Interviewer: The target is a bacterial type II toxin-antitoxin system death-on-curing family toxin.

Target sequence: MAEPVWLREELILYVHRRQILQHGGSLGIRDPGLLEASLARPRQVYAYEPNADMARLAAAYAWAIVRNHPFVDGNKRVALVACRVFLRLNGYDLSASAEDKYRMFMGIASGGVSEDQFTDWIREHLVPASSF

Starting minibinder sequence: EEEEEEEEFEDLFSPDNFPKFVKVLVKTFGDHKSYYFDFRIFERFFKGNKKAKKFFELLEELLREEKDF

Predicted starting complex, target first:
Amino acid sequence: MAEPVWLREELILYVHRRQILQHGGSLGIRDPGLLEASLARPRQVYAYEPNADMARLAAAYAWAIVRNHPFVDGNKRVALVACRVFLRLNGYDLSASAEDKYRMFMGIASGGVSEDQFTDWIREHLVPASSF
Amino acid sequence: EEEEEEEEFEDLFSPDNFPKFVKVLVKTFGDHKSYYFDFRIFERFFKGNKKAKKFFELLEELLREEKDF
């Protein structure tokens, strides 16, 4: 697999800030180290898992952001948007109902959905999309 | 001459240009409360760059769509 276009921290901070300003909640980074680690996770997966695909990498972003909780607020929303931006930058999108997305992301947060289960769910809902 | 500013965004997703693009987004739109943005401001910085426009529109669309988490 060709190396994907990775998410930049500055872009994720933009997404977080815009979501908080638009939807409410508390603005801020709770743990900058965990934010850095969360955004580094998919690069590590790419480097060390020889059969990683786009679904695996997108799942790594979203799962890490939800589980590591790097922001004060809006972590699930940031994780979902990050996942979709990553996929769209790389020629895909996630096609699932709002209810399914809510259930899956709540499951990550509660511990009821494993990273492998989440990866499988993304893979099942992955669709081609125009790249940039 | 202001059209020549566009060439620094020609390869939008390069390591050199993407951080600059994101910095402009943050500075210009980071504090914007509305789901609606002033496209004239965007055109001032990214005039003629089709990829920059598409990417920005995607970001704003996703922010609107995924608002209810």

Designer: All structures and binding effects here are computational predictions, with no experimental measurements behind them.

Interviewer: The first candidate has leucine in place of the binder's Lys33, which lacks steady contacts, and aspartate in place of Phe69, which packs against the target's Lys76, Arg77, Leu80, Lys101, Tyr102 and Phe105. I claim it's predicted to bind better. Agree?

Designer: Disagree; predicted binding is worse, with no reliable pose. Aspartate probably cannot replace a ring among those greasy surfaces, though Leu33 may contribute. The parent sequence, our best so far, changes only when a candidate beats it.

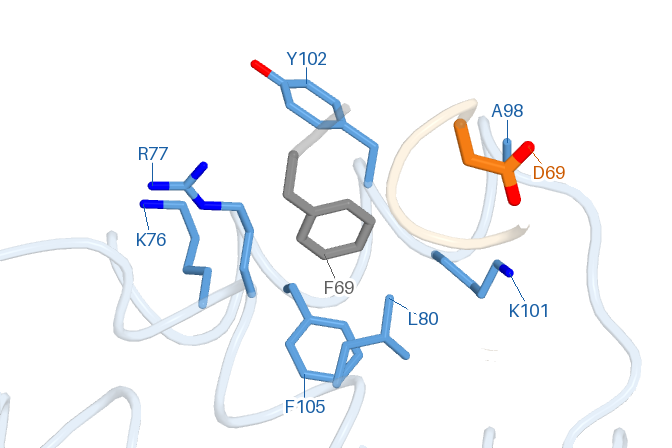
Aspartate (orange) in place of Phe69 (gray), overlaid on the earlier pose, with target residues including Leu80, Tyr102 and Phe105 in blue. Each close-up shows one of several predicted models, with close polar atoms joined by dashes; some don't hold up in repeat predictions, and the text doesn't count them.

Interviewer: Gain, loss or no change from valine in place of Leu25, which touches the target's Tyr14, and serine in place of Asp31, which has no steady partner?

Designer: No predicted change. Neither new residue holds a contact, but the binder shifts and its Phe37 and Phe39 reach the target's Leu13 and Arg17, perhaps compensating.

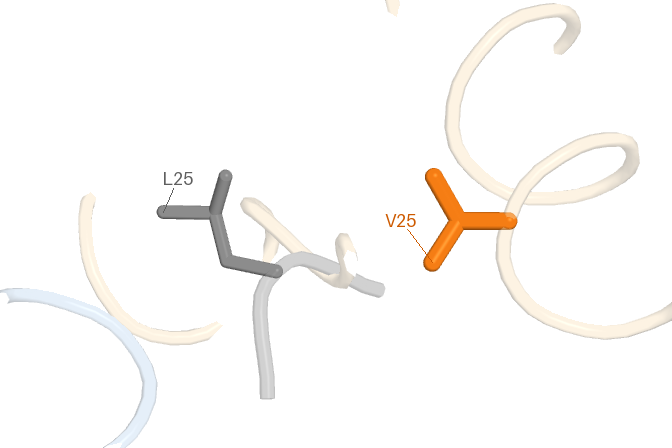
Valine in place of Leu25, with the old binder overlaid on the new pose.

Interviewer: Take tyrosine in place of Phe18 and glutamate in place of Pro19. Both old residues touch the target's Arg8, and Phe18 also its Leu11. Is predicted binding stronger or weaker?

Designer: Much stronger, by prediction, and this becomes the parent sequence. The pose shifts. Tyr18 keeps the old contacts, adds the target's Val5 and Leu89, and hydrogen-bonds to the backbone of its Trp6 and Arg8. Glu19 holds nothing steadily. The hydroxyl plausibly anchors the ring against that loop, though the substitutions aren't separated.

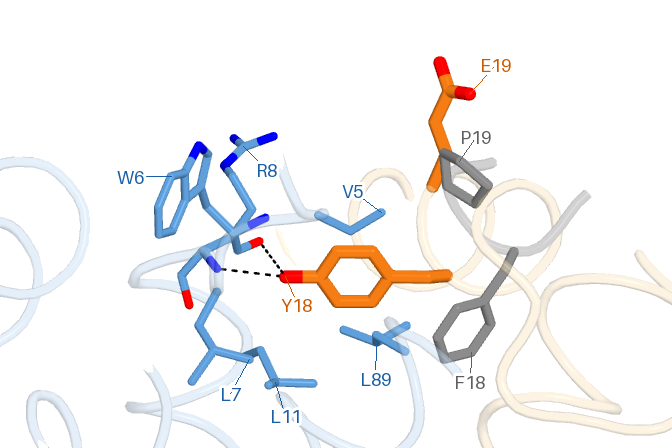
Tyrosine and glutamate in place of Phe18 and Pro19, overlaid with the old binder, near the target's Val5, Trp6 and Arg8.

Interviewer: Assess whether modelled binding suffers with valine in place of the binder's Glu10, which lacks steady contacts, and phenylalanine in place of Glu60, which hydrogen-bonds to the target's Tyr14 and salt-bridges its Arg18.

Designer: It does; predicted binding suffers badly. Val10 finds no partner, Phe60 only packs against Tyr14, and the pose moves. The bulky ring may fit poorly, but either substitution could be responsible.

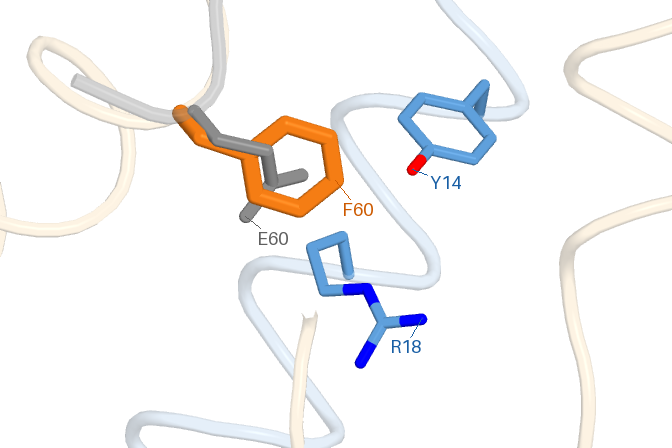
Phenylalanine in place of Glu60, beside the target's Tyr14 and Arg18.

Interviewer: Would it be predicted to bind less well with leucine in place of Phe9, which has no steady partner, and tyrosine in place of Phe21, which rests on the target's Leu11 and Tyr14?

Designer: Yes, far less well in the prediction. Leu9 reaches the target's Ser131 and Phe132, but Tyr21 loses both contacts. A hydroxyl may be unwelcome on that hydrophobic patch.

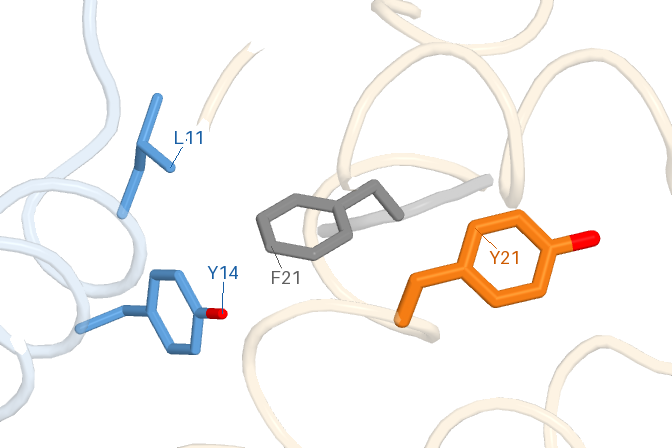
Tyrosine in place of Phe21, beside the target's Leu11 and Tyr14.

Interviewer: Suppose we introduce proline in place of Phe37, which grazes the target's Arg17, and valine in place of Glu60, the partner of its Tyr14 and Arg18. What happens?

Designer: Predicted binding decreases. The pose shifts and neither newcomer keeps a contact. Valine may be too short and nonpolar to engage Arg18, or proline may distort the binder's loop.

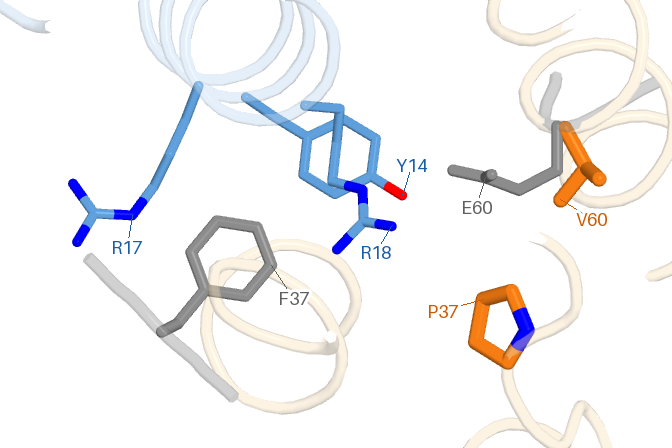
Valine in place of Glu60 and proline in place of Phe37, near the target's Tyr14, Arg17 and Arg18.

Interviewer: At those same positions, I claim leucine in place of Phe37 and asparagine in place of Glu60 improve predicted binding. Agree?

Designer: Disagree; it's predicted to be about equal. Leu37 still brushes the target's Arg17, and Asn60 hydrogen-bonds to its Arg18, so the charge seems dispensable.

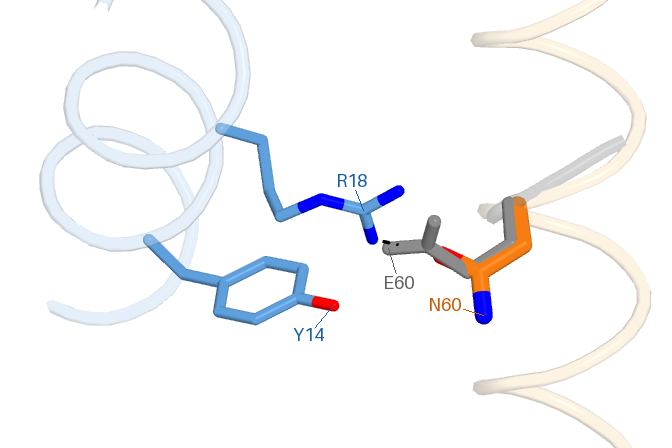
Asparagine in place of Glu60, beside the target's Tyr14 and Arg18.

Interviewer: Gain, loss or no change from tyrosine in place of Phe21 with isoleucine in place of Leu25? Both old residues touch the target's Tyr14; Phe21 also meets its Leu11, and Leu25 its Glu10.

Designer: A large predicted loss. The binder shifts and both positions disengage. Tyr21 is again the suspect, although it never appears alone.

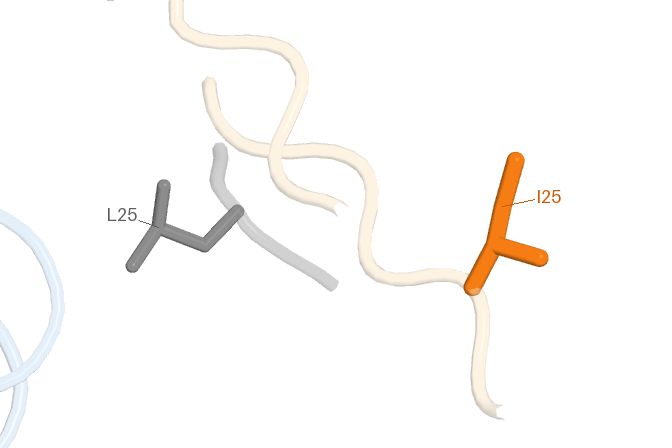
Isoleucine in place of Leu25, with the old binder overlaid on the new pose.

Interviewer: Is computed binding stronger or weaker with valine in place of Glu8, which has no steady partner, and isoleucine in place of Val22, which touches the target's Arg8?

Designer: Neither; the prediction is comparable. Val8 stays unengaged. Ile22 keeps Arg8 and adds the target's Leu11, so there seems to be room but little reward.

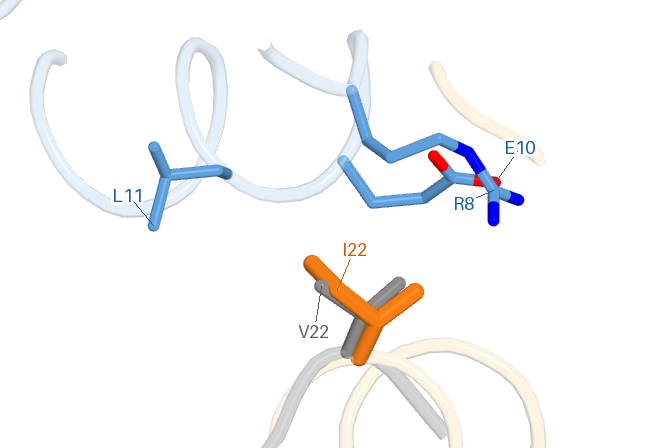
Isoleucine in place of Val22, near the target's Arg8, Glu10 and Leu11.

Interviewer: Does predicted binding suffer with glutamate in place of Leu12, which skims the target's Ser130 and Ser131, and phenylalanine in place of Pro15, which touches its Val5?

Designer: It doesn't; modelled binding is stable. Glu12 lets go and Phe15 still meets Val5, suggesting these positions are peripheral.

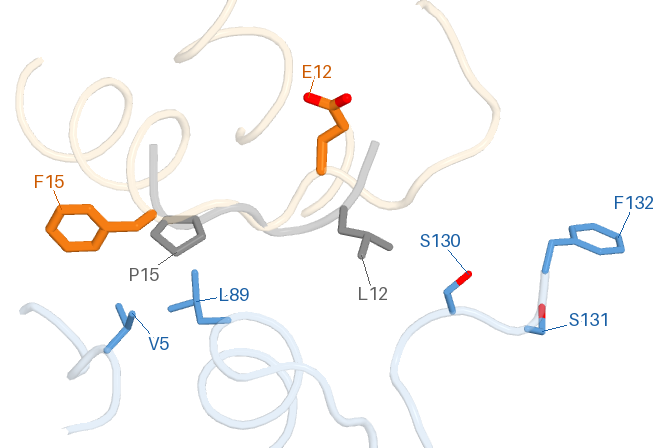
Glutamate and phenylalanine in place of Leu12 and Pro15, near the target's Val5, Ser130 and Ser131.

Interviewer: Would it be expected to bind less well with tyrosine in place of Phe39 and asparagine in place of Glu60? Both old residues contact the target's Tyr14 and Arg18.

Designer: Yes, less well, as computed. Asn60 again hydrogen-bonds to Arg18, while Tyr39 loses its packing. Since Asn60 is tolerated alongside Leu37, the added hydroxyl is the likelier cause.

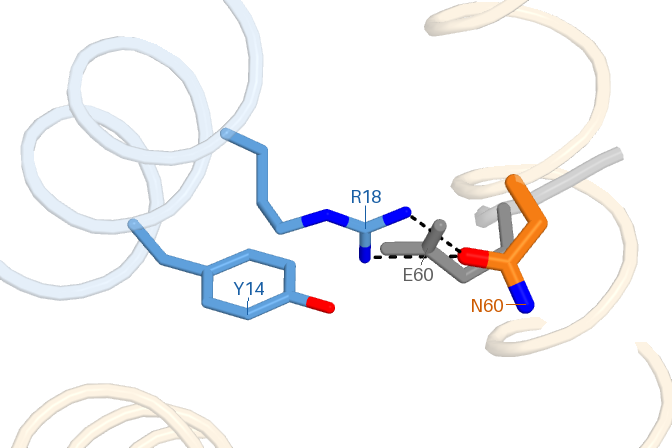
Asparagine in place of Glu60, with the target's Tyr14 and Arg18.

Interviewer: What happens with glutamate in place of Phe29, which lacks steady contacts, and tyrosine in place of Leu62, which packs against the target's Val81 and Arg84?

Designer: Predicted binding decreases sharply. Glu29 finds no partner. Tyr62 keeps Arg84, trades Val81 for Val85 and hydrogen-bonds to the target's Asp93, but the pose shifts. The ring may be too large, and a new hydrogen bond guarantees nothing.

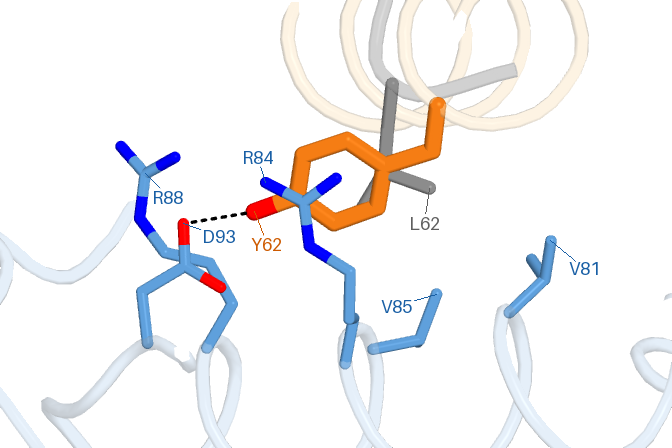
Tyrosine in place of Leu62, near the target's Val81, Arg84, Val85 and Asp93.

Interviewer: I claim better predicted binding from tyrosine in place of that unengaged Phe29 and methionine in place of Glu60, which pairs with the target's Tyr14 and Arg18. Agree?

Designer: Disagree; predicted binding is about equal. Tyr29 reaches the target's Glu10, and Met60 packs against Tyr14 and Arg18. Flexible packing can apparently substitute for polar bonds here.

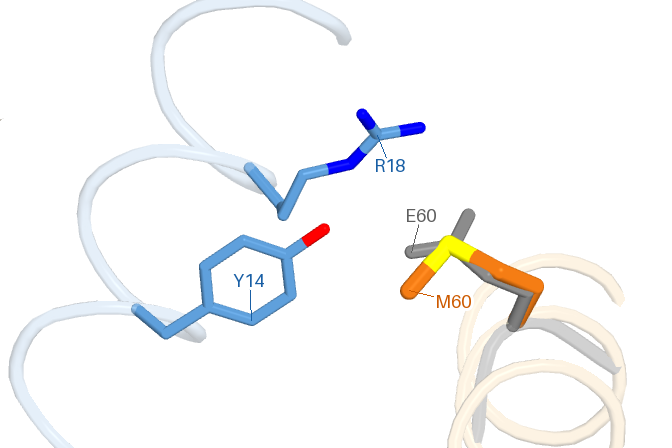
Methionine in place of Glu60, beside the target's Tyr14 and Arg18.

Interviewer: Gain, loss or no change from leucine in place of Phe42, which touches the target's Tyr14, and isoleucine in place of Leu62, which touches its Val81 and Arg84?

Designer: A predicted loss. Leu42 retains Tyr14, but Ile62 keeps only Arg84. Both replacements at 62 lose Val81, so leucine's shape may matter, though neither is isolated.

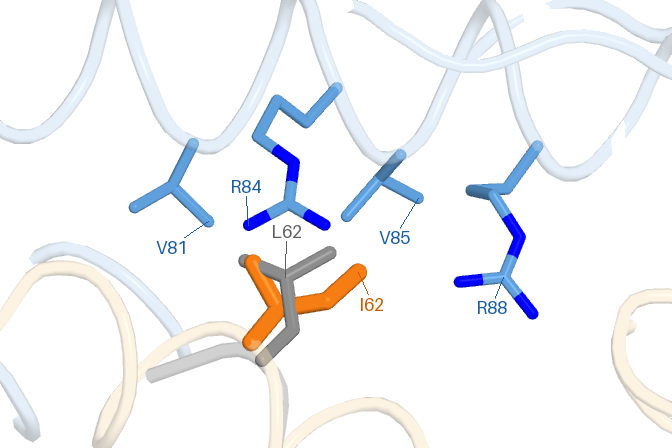
Isoleucine in place of Leu62, near the target's Val81, Arg84 and Val85.

Interviewer: Is modelled binding stronger or weaker with proline in place of Leu12 and leucine in place of Phe37? The old residues only brush the target, Leu12 at Ser130 and Ser131, Phe37 at Arg17.

Designer: Neither, according to the prediction. Pro12 loses contact and Leu37 still grazes Arg17. Such light contacts probably contribute little.

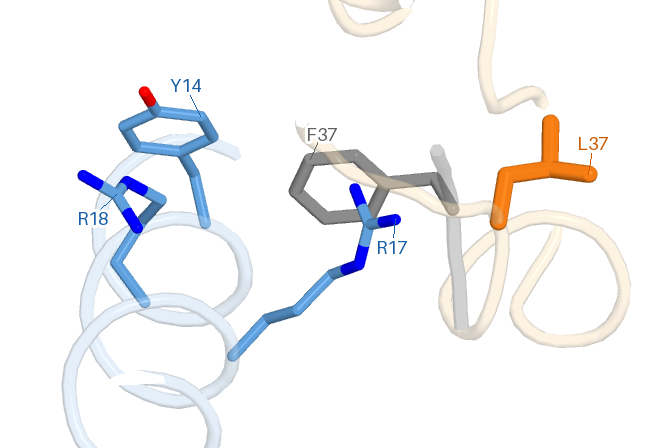
Leucine in place of Phe37, near the target's Tyr14, Arg17 and Arg18.

Interviewer: Assess whether computed binding is damaged by asparagine in place of Val26, which touches the target's Glu10, and isoleucine in place of Phe69, in its pocket around Leu80, Tyr102 and Phe105.

Designer: It is; predicted binding suffers. Asn26 keeps Glu10, but Ile69 reaches only the target's Arg77 and Tyr102, and the binder's Lys67 loses a backbone hydrogen bond to the target's His23. As with aspartate, the pocket probably misses the ring.

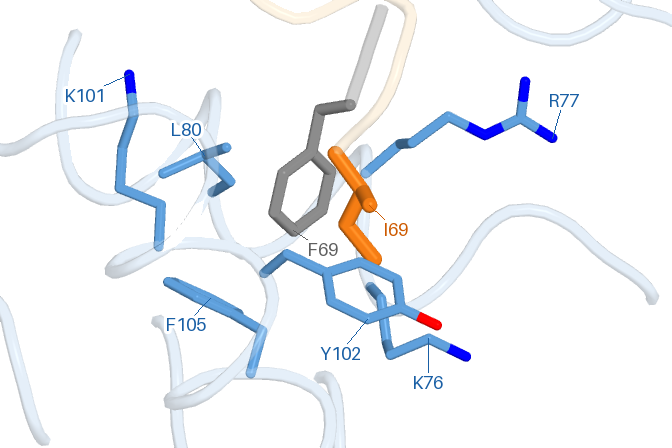
Isoleucine in place of Phe69, near the target's Arg77, Leu80, Tyr102 and Phe105.

Interviewer: Would it be predicted to bind less well with serine in place of Glu1, which lacks steady contacts, and alanine in place of Phe13, which packs against the target's Val85, Arg88 and Leu89?

Designer: No, it's predicted to bind far better, and both substitutions carry forward. Ser1 is unengaged and Ala13 keeps only Arg88. The binder's Leu25 gains the target's Leu11, and Phe29 its Glu10 and Leu13, while Tyr18 loses Leu11 and Glu60 its hydrogen bond to Tyr14. Less bulk may let the binder settle, but the contacts don't clearly explain the gain.

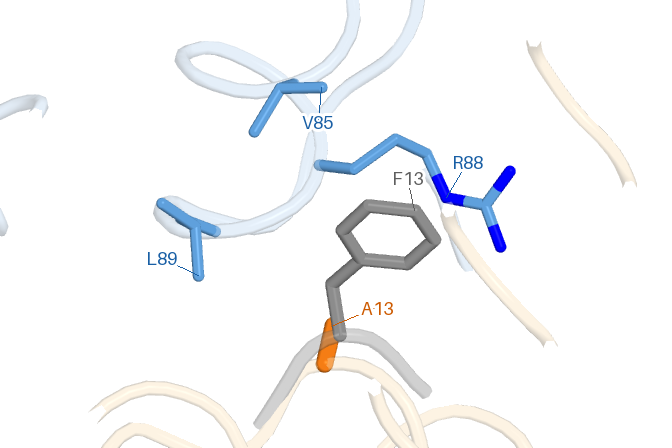
Alanine in place of Phe13, near the target's Val85, Arg88 and Leu89.

Interviewer: Which design comes out best overall?

Designer: That one, carrying Ser1, Ala13, Tyr18 and Glu19. It has a confidently modelled interface and far better predicted binding than the start.

Final sequence: SEEEEEEEFEDLASPDNYEKFVKVLVKTFGDHKSYYFDFRIFERFFKGNKKAKKFFELLEELLREEKDF

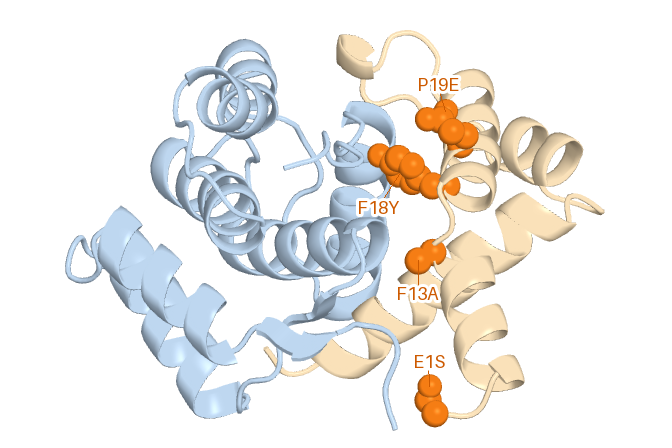
The final complex, with the target pale blue, the binder pale orange and side chains differing from the start as orange spheres.

Interviewer: What does this target want from a binder?

Designer: The predictions favor tyrosine at binder position 18, bonding to the target's Trp6 and Arg8 backbone; phenylalanine at 21, against its Leu11 and Tyr14; leucine at 62, by its Arg84 and Val85; and phenylalanine at 69, filling the pocket around its Leu80, Tyr102 and Phe105. The binder's Glu65 and Glu66 salt-bridge the target's Arg84, and Glu66 also its Lys101, though neither is varied.

Position 60 accepts glutamate, asparagine or methionine, which all reach the target's Arg18, and position 13 appears to suit a small side chain. The predictions argue against tyrosine at 21 or 39, tyrosine or isoleucine at 62, phenylalanine or valine at 60, and losing the ring at 69. Because the substitutions come in pairs, each preference remains an inference.